# A nanobody on the helices of an XRE family regulator

The surface covered by this nanobody was mostly helical and belonged to a DNA-binding XRE family transcriptional regulator from Micrococcales. It mixed arginines and acidic residues with small glycine and serine positions. Nothing was measured in a laboratory: the structures were predicted, and each effect was judged by how a model scored the interface.

Target sequence: MTPQDDAPTTRKPALWRELVGEQLRGRRESRDESLRSVAKRAGVSPQYLSEVERGIKEPSSEILAAIGASLDASLLDLTAGVARRLHGDAVAARRGEYRLAA

Starting nanobody: QVQLVESGGGLAQAGGSLRLSCAASGRIDSNYVMAWFRQPPGKEREFVAAGSWSLGITYYADSVKGRFTISRDNAKNTVYLQMNSLKPEDTAVYYCAANRRYSFKKTEAYDYWGQGTQVTVSS

In silico complex, binder last:
């Protein structure tokens, strides 16, 4: 067994705020838009948006909807994206590429 | 070691079609942005198409929009580029690329690159 290639990586399960933050950051970056521009449209500070994107803050439902709307992302879009991320993690774990910690 | 392997290139007539495949190693999972770039003869490498499975977003260069379609088969860890209505200016070496930074169009953001597959479109 080569330790680098065959050993499964153990991962801590991601929190909801981390997964949704990743979706928001990914959508902002895919549009090549700045934190300042999106934050202005969403009615939050750029610092708050940065913290939400990094999963440090968990936004209220109203704030999440406002940020999503500024990125043309519905709740359905965001939740489907989180589901796709979790599905991808589960597929990779099943192939032995890593293990989720209990 | 090789992480991305392109196939499906070849010779086509103008107006024809080709389908490129890019098989990714398990390290490059469905959470990566996958893209196609091309390098026409004597020109710099240019963006063609990219997609994020986790975001559900695809992106195309204006020159290929409506003619090319990027897709992904997560079970096979493979991304495809369906190229329809081919033109002689589509002649290039096509490269598959992957990154995890949600950058779609910037070459320097991509950490993994395939070796390329030649596509030649004759008039």
């Amino acid at each position: 067994m080569t330790p680098q290639d065959d050993a499964p990586t153990t991962r801590k399960p991601a929190l909801w705020r981390e997964l949704v933050g990743e979706q928001l950051r990914g959508r902002r970056e895919s549009r090549d838009e700045s934190l300042r521009s999106v934050a202005k449209r969403a009615g939050v500070s750029p610092q708050y948006l940065s913290e939400v994107e990094r999963g440090i803050k968990e936004p209220s439902s109203e704030i999440l909807a406002a940020i999503g709307a500024s990125l043309d992302a519905s709740l359905l879009d965001l939740t489907a994206g989180v589901a796709r991320r979790l599905h991808g993690d589960a597929v990779a774990a099943r192939r032995g590429e890593y293990r989720l910690a209990a | 070691q090789v992480q991305l392997v392109e196939s499906g290139g070849g010779l086509a007539q103008a107006g024809g079609s080709l389908r490129l495949s890019c098989a990714a190693s398990g390290r490059i999972d469905s959470n990566y942005v996958m893209a196609w770039f091309r390098q026409p003869p004597g020109k710099e490498r240019e963006f063609v198409a990219a997609g994020s499975w986790s975001l559900g977003i695809t992106y195309y260069a204006d020159s290929v929009k409506g003619r090319f379609t990027i897709s992904r088969d997560n079970a096979k860890n493979t991304v495809y580029l369906q190229m329809n209505s081919l033109k002689p200016e589509d002649t290039a070496v096509y490269y598959c690329a992957a990154n995890r930074r949600y950058s779609f169009k910037k070459t320097e953001a991509y950490d993994y690159w395939g070796q390329g597959t030649q596509v030649t479109v004759s008039s």

Numbering ran sequentially along each chain, without an antibody numbering scheme. At the start, the binder's CDR1 lay near target R85 and D89, CDR2 reached target Q23, G26, R27 and R85, and CDR3 met target E22, G26 and S30. Every substitution below was made in the binder, and each variant was built on and compared with the running best.

## The rim and the CDR2 contact

Variant 1 combined G26A, G56I and F104V and was strongly disfavored by the calculation. The binder's glycines, in CDR1 and CDR2, had only grazed target E97 and R84 respectively, while F104 in CDR3 had rested on target S30. No reliable pose emerged. Valine's shorter reach or the loss of glycine flexibility could have mattered.

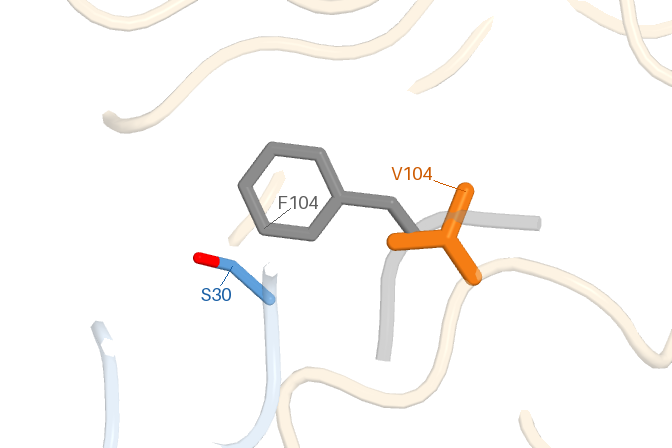
F104V beside target S30, overlaid on the earlier pose, with the old side chain gray, the new one orange and target residues blue. The close-ups each come from a single predicted structure, whose polar contacts are dashed; the text counts only contacts that most of the models share.

With D29L and F104Q, variant 2 was inferior by the score. Leucine removed a CDR1 negative charge near target D89 but found no stable partner, and glutamine hardly reached target S30. The binder shifted, bringing its own S30 against target R85 and G88, while N31 lost its hydrogen bond to target D89. These losses may have outweighed any relief of repulsion.

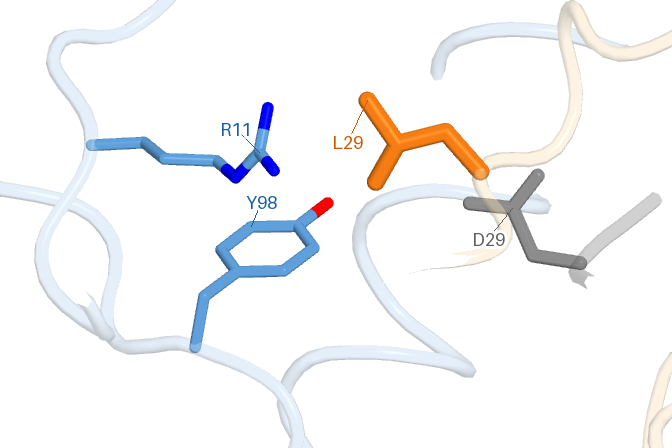
D29L with target R11 and Y98.

Variant 3 carried D29E, S54R and L55E, and the calculation disfavored it heavily. In CDR2, S54 had hydrogen-bonded to target Q23 through backbone and packed against R85, while L55 had covered target Q23 and G26. The model could not place this variant confidently. Plausibly, arginine was repelled by target R85 and glutamate was costly to bury, while position 29 kept its negative charge.

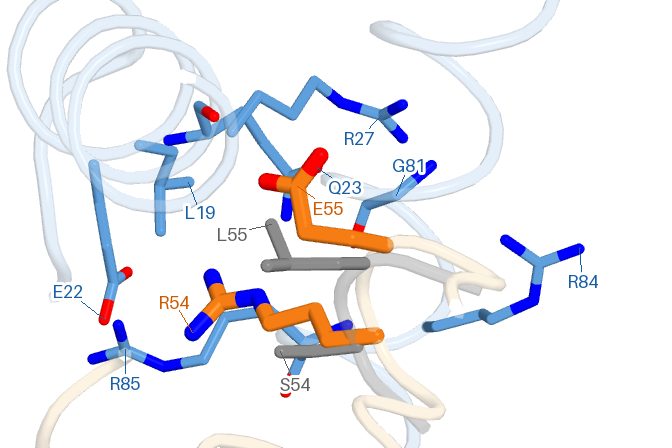
L55E and S54R overlaid on the earlier pose, among target residues including Q23, R27, R84 and R85.

S54T and A109G made variant 4 superior by the score, and both were carried forward. T54 still lay against target R85, but its backbone-mediated hydrogen bond went to R84 instead of Q23. Position 109 in CDR3 had no lasting contact before or after. Threonine's extra methyl group may have seated the loop better, although an indirect effect of glycine could not be excluded.

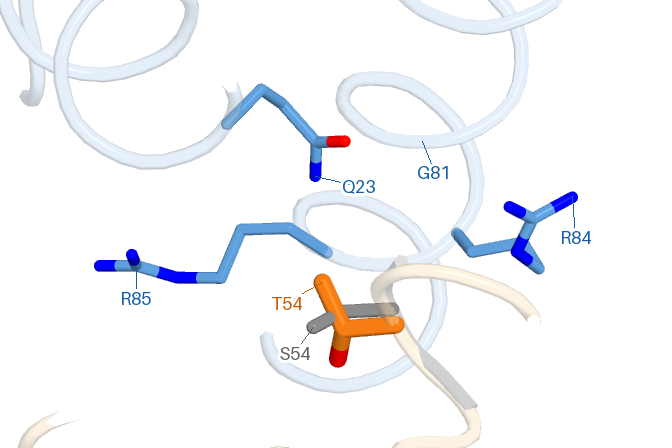
S54T with target Q23, G81, R84 and R85.

## CDR3 and the charged residues around target E22

Variant 5, G56F with Y102D, was far inferior by the score. Y102 in CDR3 had hydrogen-bonded to target E22 and lain across E22 and G26. Aspartate removed that ring and would have put a negative charge near the glutamate, while phenylalanine added bulk near target R84. Either might explain why no dependable pose was found.

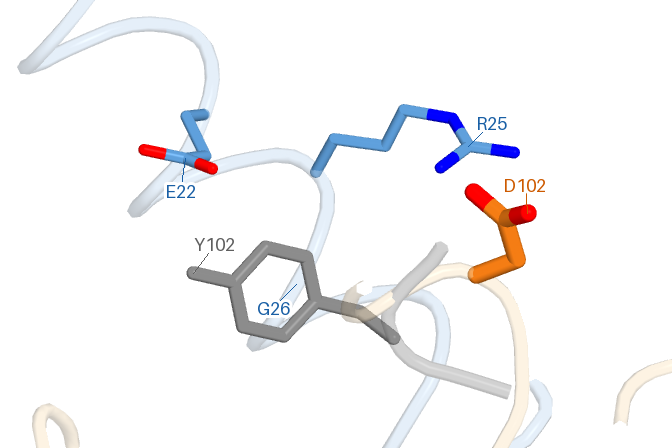
Y102D overlaid on the earlier pose, with target E22, R25 and G26.

The calculation disfavored variant 6, which paired T54N with R100Y. N54 still packed against target R85, but the backbone-mediated bond returned from R84 to Q23. In the running best, R100 of CDR3 had formed a salt bridge with target E22 despite the nearby positive R85; tyrosine instead lay against target D5 through P8. New contacts elsewhere, including a salt bridge from binder R27 to target D5, apparently did not compensate.

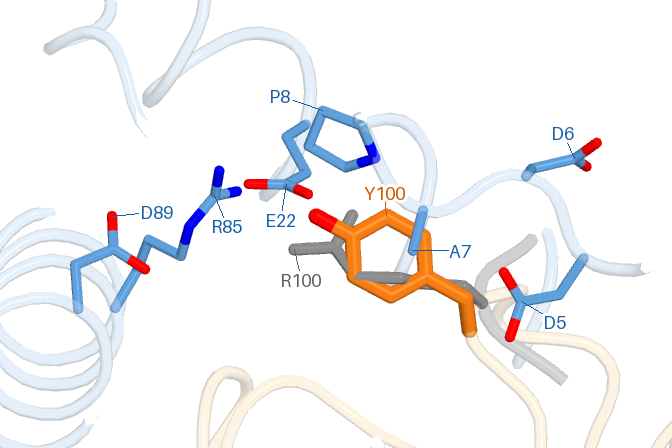
R100Y with target D5 through P8, E22, R85 and D89.

Variant 7 introduced W53G and K105R and was sharply disfavored. W53 in CDR2 had packed against target R84 and hydrogen-bonded to it through backbone, and K105 in CDR3 had formed a salt bridge with target D32. The pose became uncertain. Since arginine preserved the positive charge, losing tryptophan's broad surface seemed the likelier cause.

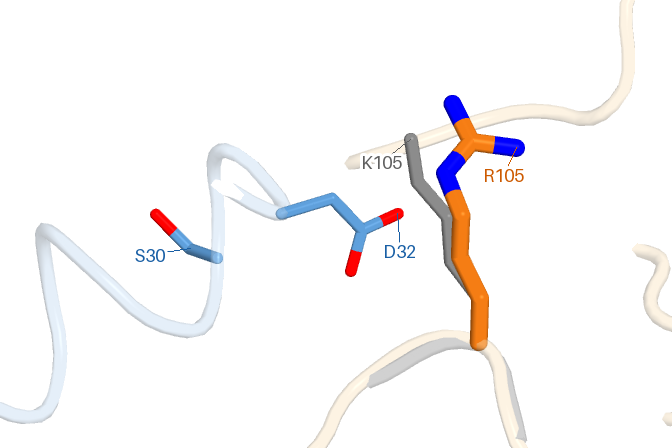
K105R overlaid on the earlier pose, with target S30 and D32.

G56L and R101P left variant 8 much inferior by the score. R101 in CDR3 had made a backbone-mediated hydrogen bond with target R25. Proline restricts the backbone and lacks an amide hydrogen, so it could have disturbed this arrangement. Leucine also put a hydrophobic group near target R84, and without a trustworthy pose the effects could not be separated.

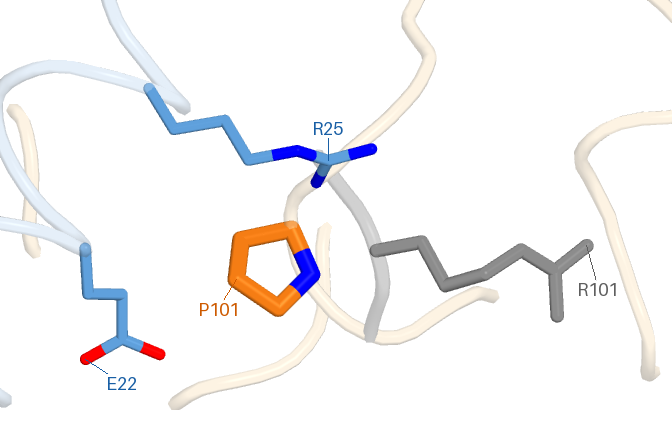
R101P overlaid on the earlier pose, with target E22 and R25.

In variant 9, R100W and Y102F were strongly disfavored by the calculation. Together they removed the charge and the hydroxyl that had engaged target E22, and no convincing pose remained. Aromatic bulk alone seemed a poor match for this charged patch.

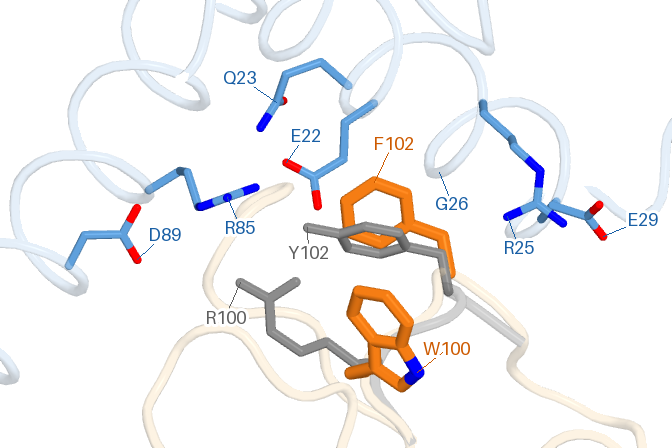
Y102F and R100W overlaid on the earlier pose, near target residues including E22, G26, R85 and D89.

Variant 10 brought R100Y together with Y102L and scored as far inferior. In a shifted pose, Y100 merely brushed target R11, and L102 packed against R25 instead of E22 and G26. Binder N31 gained contact with target G88, but L55 lost its backbone-mediated bond to R84. Changes in CDR3 thus appeared to unsettle CDR2 as well.

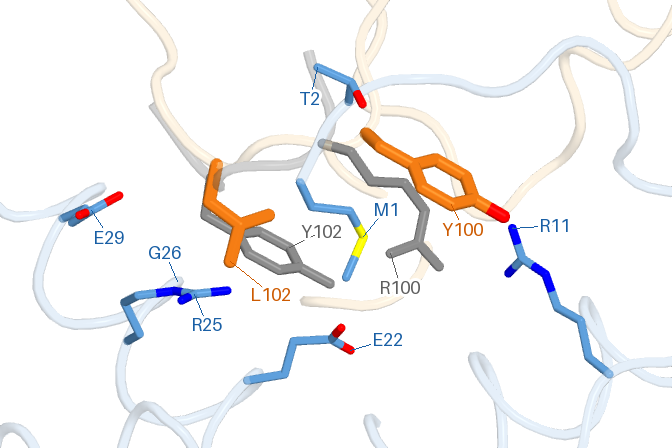
Y102L and R100Y with target residues including R11, E22, R25 and G26.

## The target helix from Q23 to S30

The calculation heavily disfavored S30L with L55F, variant 11. Binder S30 had lightly touched target G88, whereas leucine made no persistent contact. F55 extended its packing to target E22 but lost the backbone-mediated bond to R84. The pose moved, with N31 and R100 gaining bonds to target R85 and D89, and Y102 leaving target G26. The larger ring may have competed with Y102 for the exposed helix surface around that glycine.

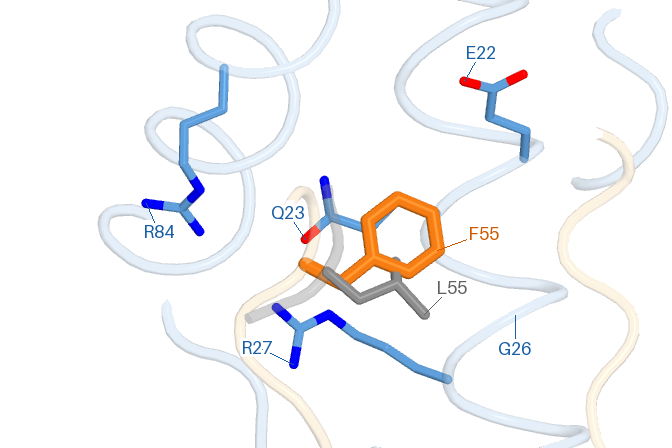
L55F with target E22, Q23, G26, R27 and R84.

Variant 12, L55I plus Y59H, was inferior by the score. Isoleucine kept leucine's contacts and added packing against target R27. In CDR2, H59 still lay on target S30, as tyrosine had, and also hydrogen-bonded to its backbone. The contacts did not explain the decline.

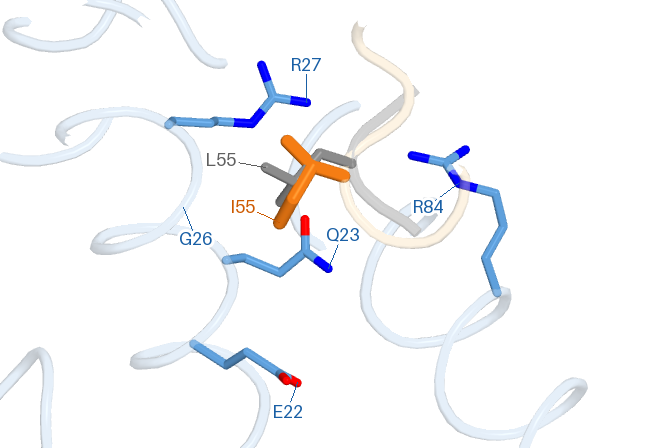
L55I with target E22, Q23, G26, R27 and R84.

Y59N and R100K, in variant 13, were favored by the calculation and entered the running best. Asparagine traded tyrosine's packing on target S30 for a hydrogen bond to its backbone. K100 had no steady partner, losing both the salt bridge to target E22 and the proximity to R85. A compact amide or reduced repulsion might have helped, but the new bond alone was an incomplete explanation, since histidine had made it too.

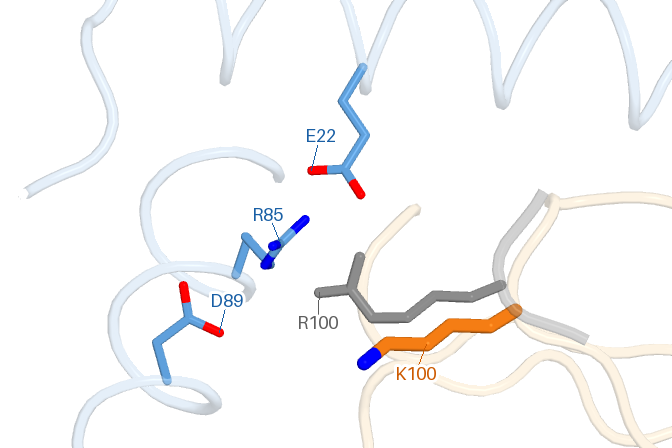
R100K with target E22, R85 and D89.

## The target helix from R84 to D89

Variant 14 joined N31F to F104Q and was markedly inferior by the score. In CDR1, F31 packed against target R85 but gave up asparagine's hydrogen bond to D89, and Q104 again scarcely met target S30. As the binder shifted, D29 paired with target R11 and T54 bonded to target Q23, while N59 lost its bond to target S30. Weakened contacts on both helices probably contributed.

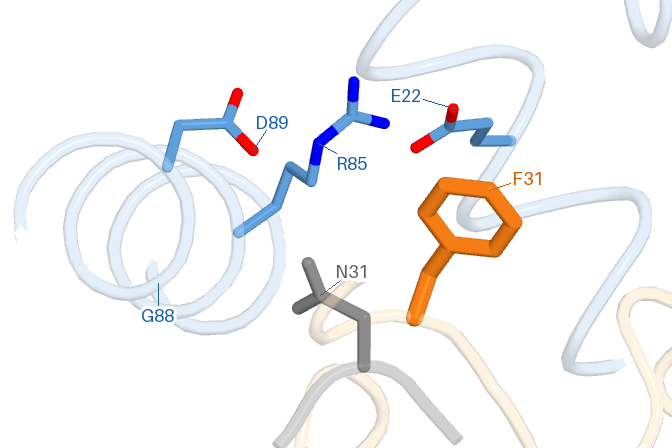
N31F with target E22, R85, G88 and D89.

Variant 15 contained R27N, G56Q and K100R. The calculation favored it, and it became the running best. In CDR1, N27 grazed target R99, where arginine had lacked a stable contact. Q56 packed against target R84, and the restored R100 formed a salt bridge with target D89 despite the nearby R11 and R85.

The pose shifted so that N31 packed against target R85 and bonded to its backbone, and T54 added packing on R84. L55 lost its bond to target R84, and Y102 lost its bond to E22. A closer fit along the R84 helix may have outweighed these losses, though no single substitution could be credited.

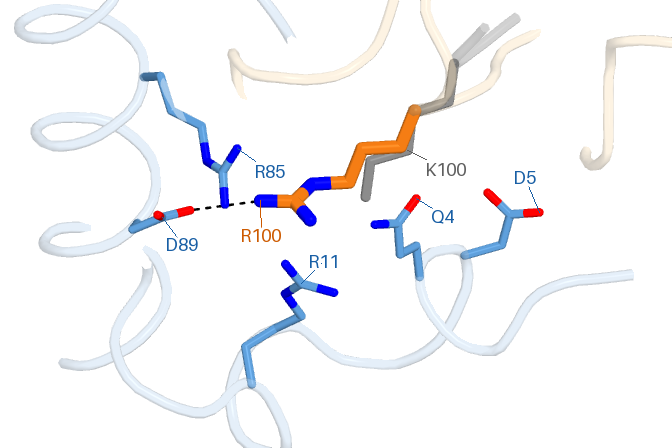
K100R with target Q4, D5, R11, R85 and D89.

## Packing against both helices

With L55N and Y102F, variant 16 was greatly disfavored. L55 had covered target Q23, G26 and R27, and Y102 had covered target E22 and G26. No credible pose was obtained. Because Y102 no longer hydrogen-bonded to E22, the loss of leucine's nonpolar surface was a plausible cause, although every variant that replaced Y102 had fared badly.

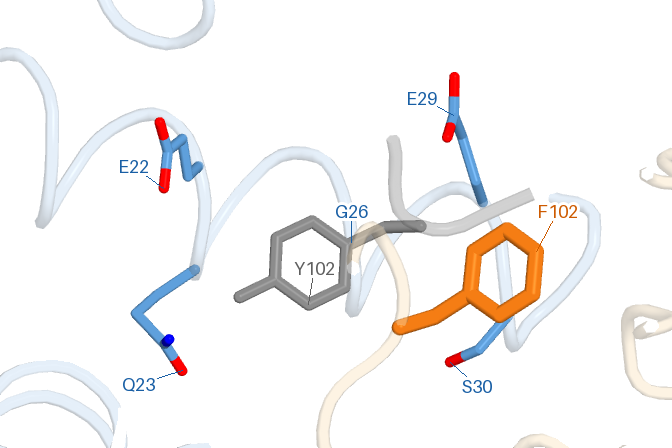
Y102F with target E22, Q23, G26, E29 and S30.

G26T, W53Y and I57Y made variant 17 far inferior by the score. Binder G26 had just reached target R95 and R99, W53 had lain against target R84, and I57 in CDR2 had packed against target R27 and S30. The model could not settle on a placement. A smaller ring at 53, crowding at 57 or a stiffer CDR1 could each have been responsible.

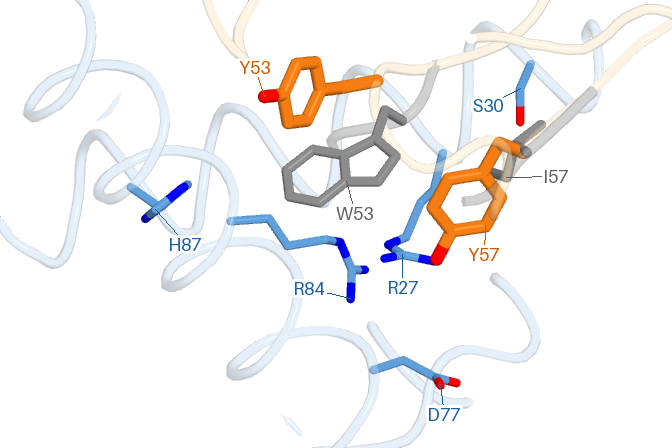
I57Y and W53Y overlaid on the earlier pose, with target residues including R27, S30, R84 and H87.

Variant 18 combined N31D, Y32F and R100L, which the calculation strongly disfavored. D31 lost asparagine's hydrogen bonds to target R85 and D89 and placed a negative charge near D89. L100 exchanged the salt bridge to D89 for packing on target R11, which F32 in CDR1 also grazed, where tyrosine had had no steady contact. In the shifted pose, binder D29 and D31 formed salt bridges with R11, apparently a poor exchange for the pairing with D89.

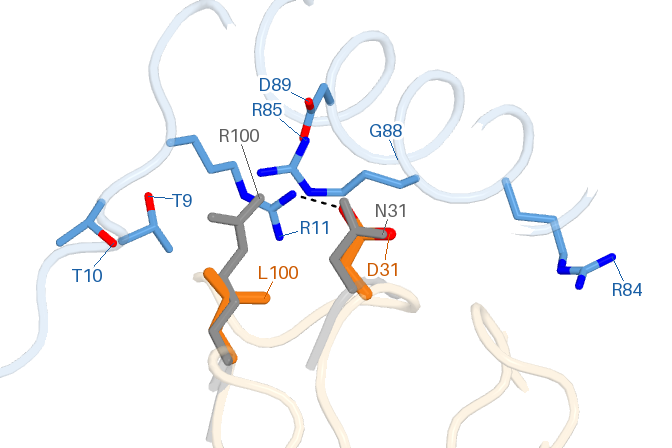
N31D and R100L with target residues including R11, R85, G88 and D89.

## What the target wanted from a binder

The best design overall was variant 15, which differed from the start by R27N, S54T, G56Q, Y59N and A109G. It was far superior by the score, with a confidently predicted interface.

Final nanobody: QVQLVESGGGLAQAGGSLRLSCAASGNIDSNYVMAWFRQPPGKEREFVAAGSWTLQITNYADSVKGRFTISRDNAKNTVYLQMNSLKPEDTAVYYCAANRRYSFKKTEGYDYWGQGTQVTVSS

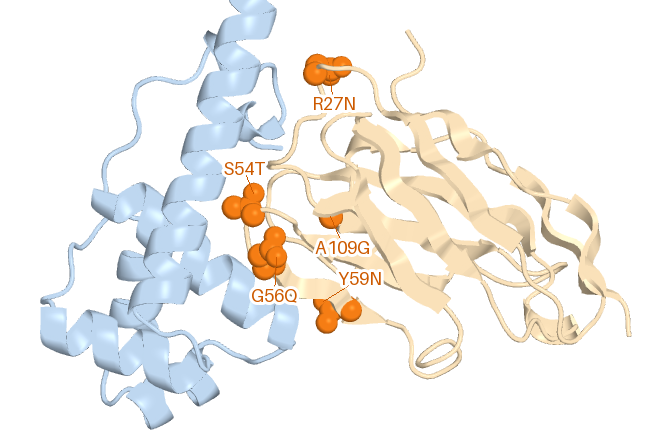
The whole final complex, with the target pale blue, the binder pale orange and side chains that differ from the start as orange spheres.

The predictions favored a binder that bridged two helical stretches, although substitutions always came in groups, so individual preferences remained inferences. From target E22 to S30, they favored nonpolar packing: leucine at binder position 55, isoleucine at 57, and aromatic rings at 102 and 104, with tyrosine at 102. Binder R101 and the compact, polar N59 added hydrogen bonds involving backbone.

Around target R84 and R85, they favored tryptophan at binder position 53, a small threonine at 54 and a polar glutamine at 56. Near target D89, they favored a neutral amide at 31 and a positive side chain at 100, where both arginine and lysine appeared in improved variants.

The predictions argued against hydrophobic groups at binder positions 56 and 100, polar or aromatic replacements for L55, an acid at 31, proline at 101, and smaller side chains at 53, 102 or 104. They favored preserving the fit on both helices over collecting new contacts with the target's N-terminal region.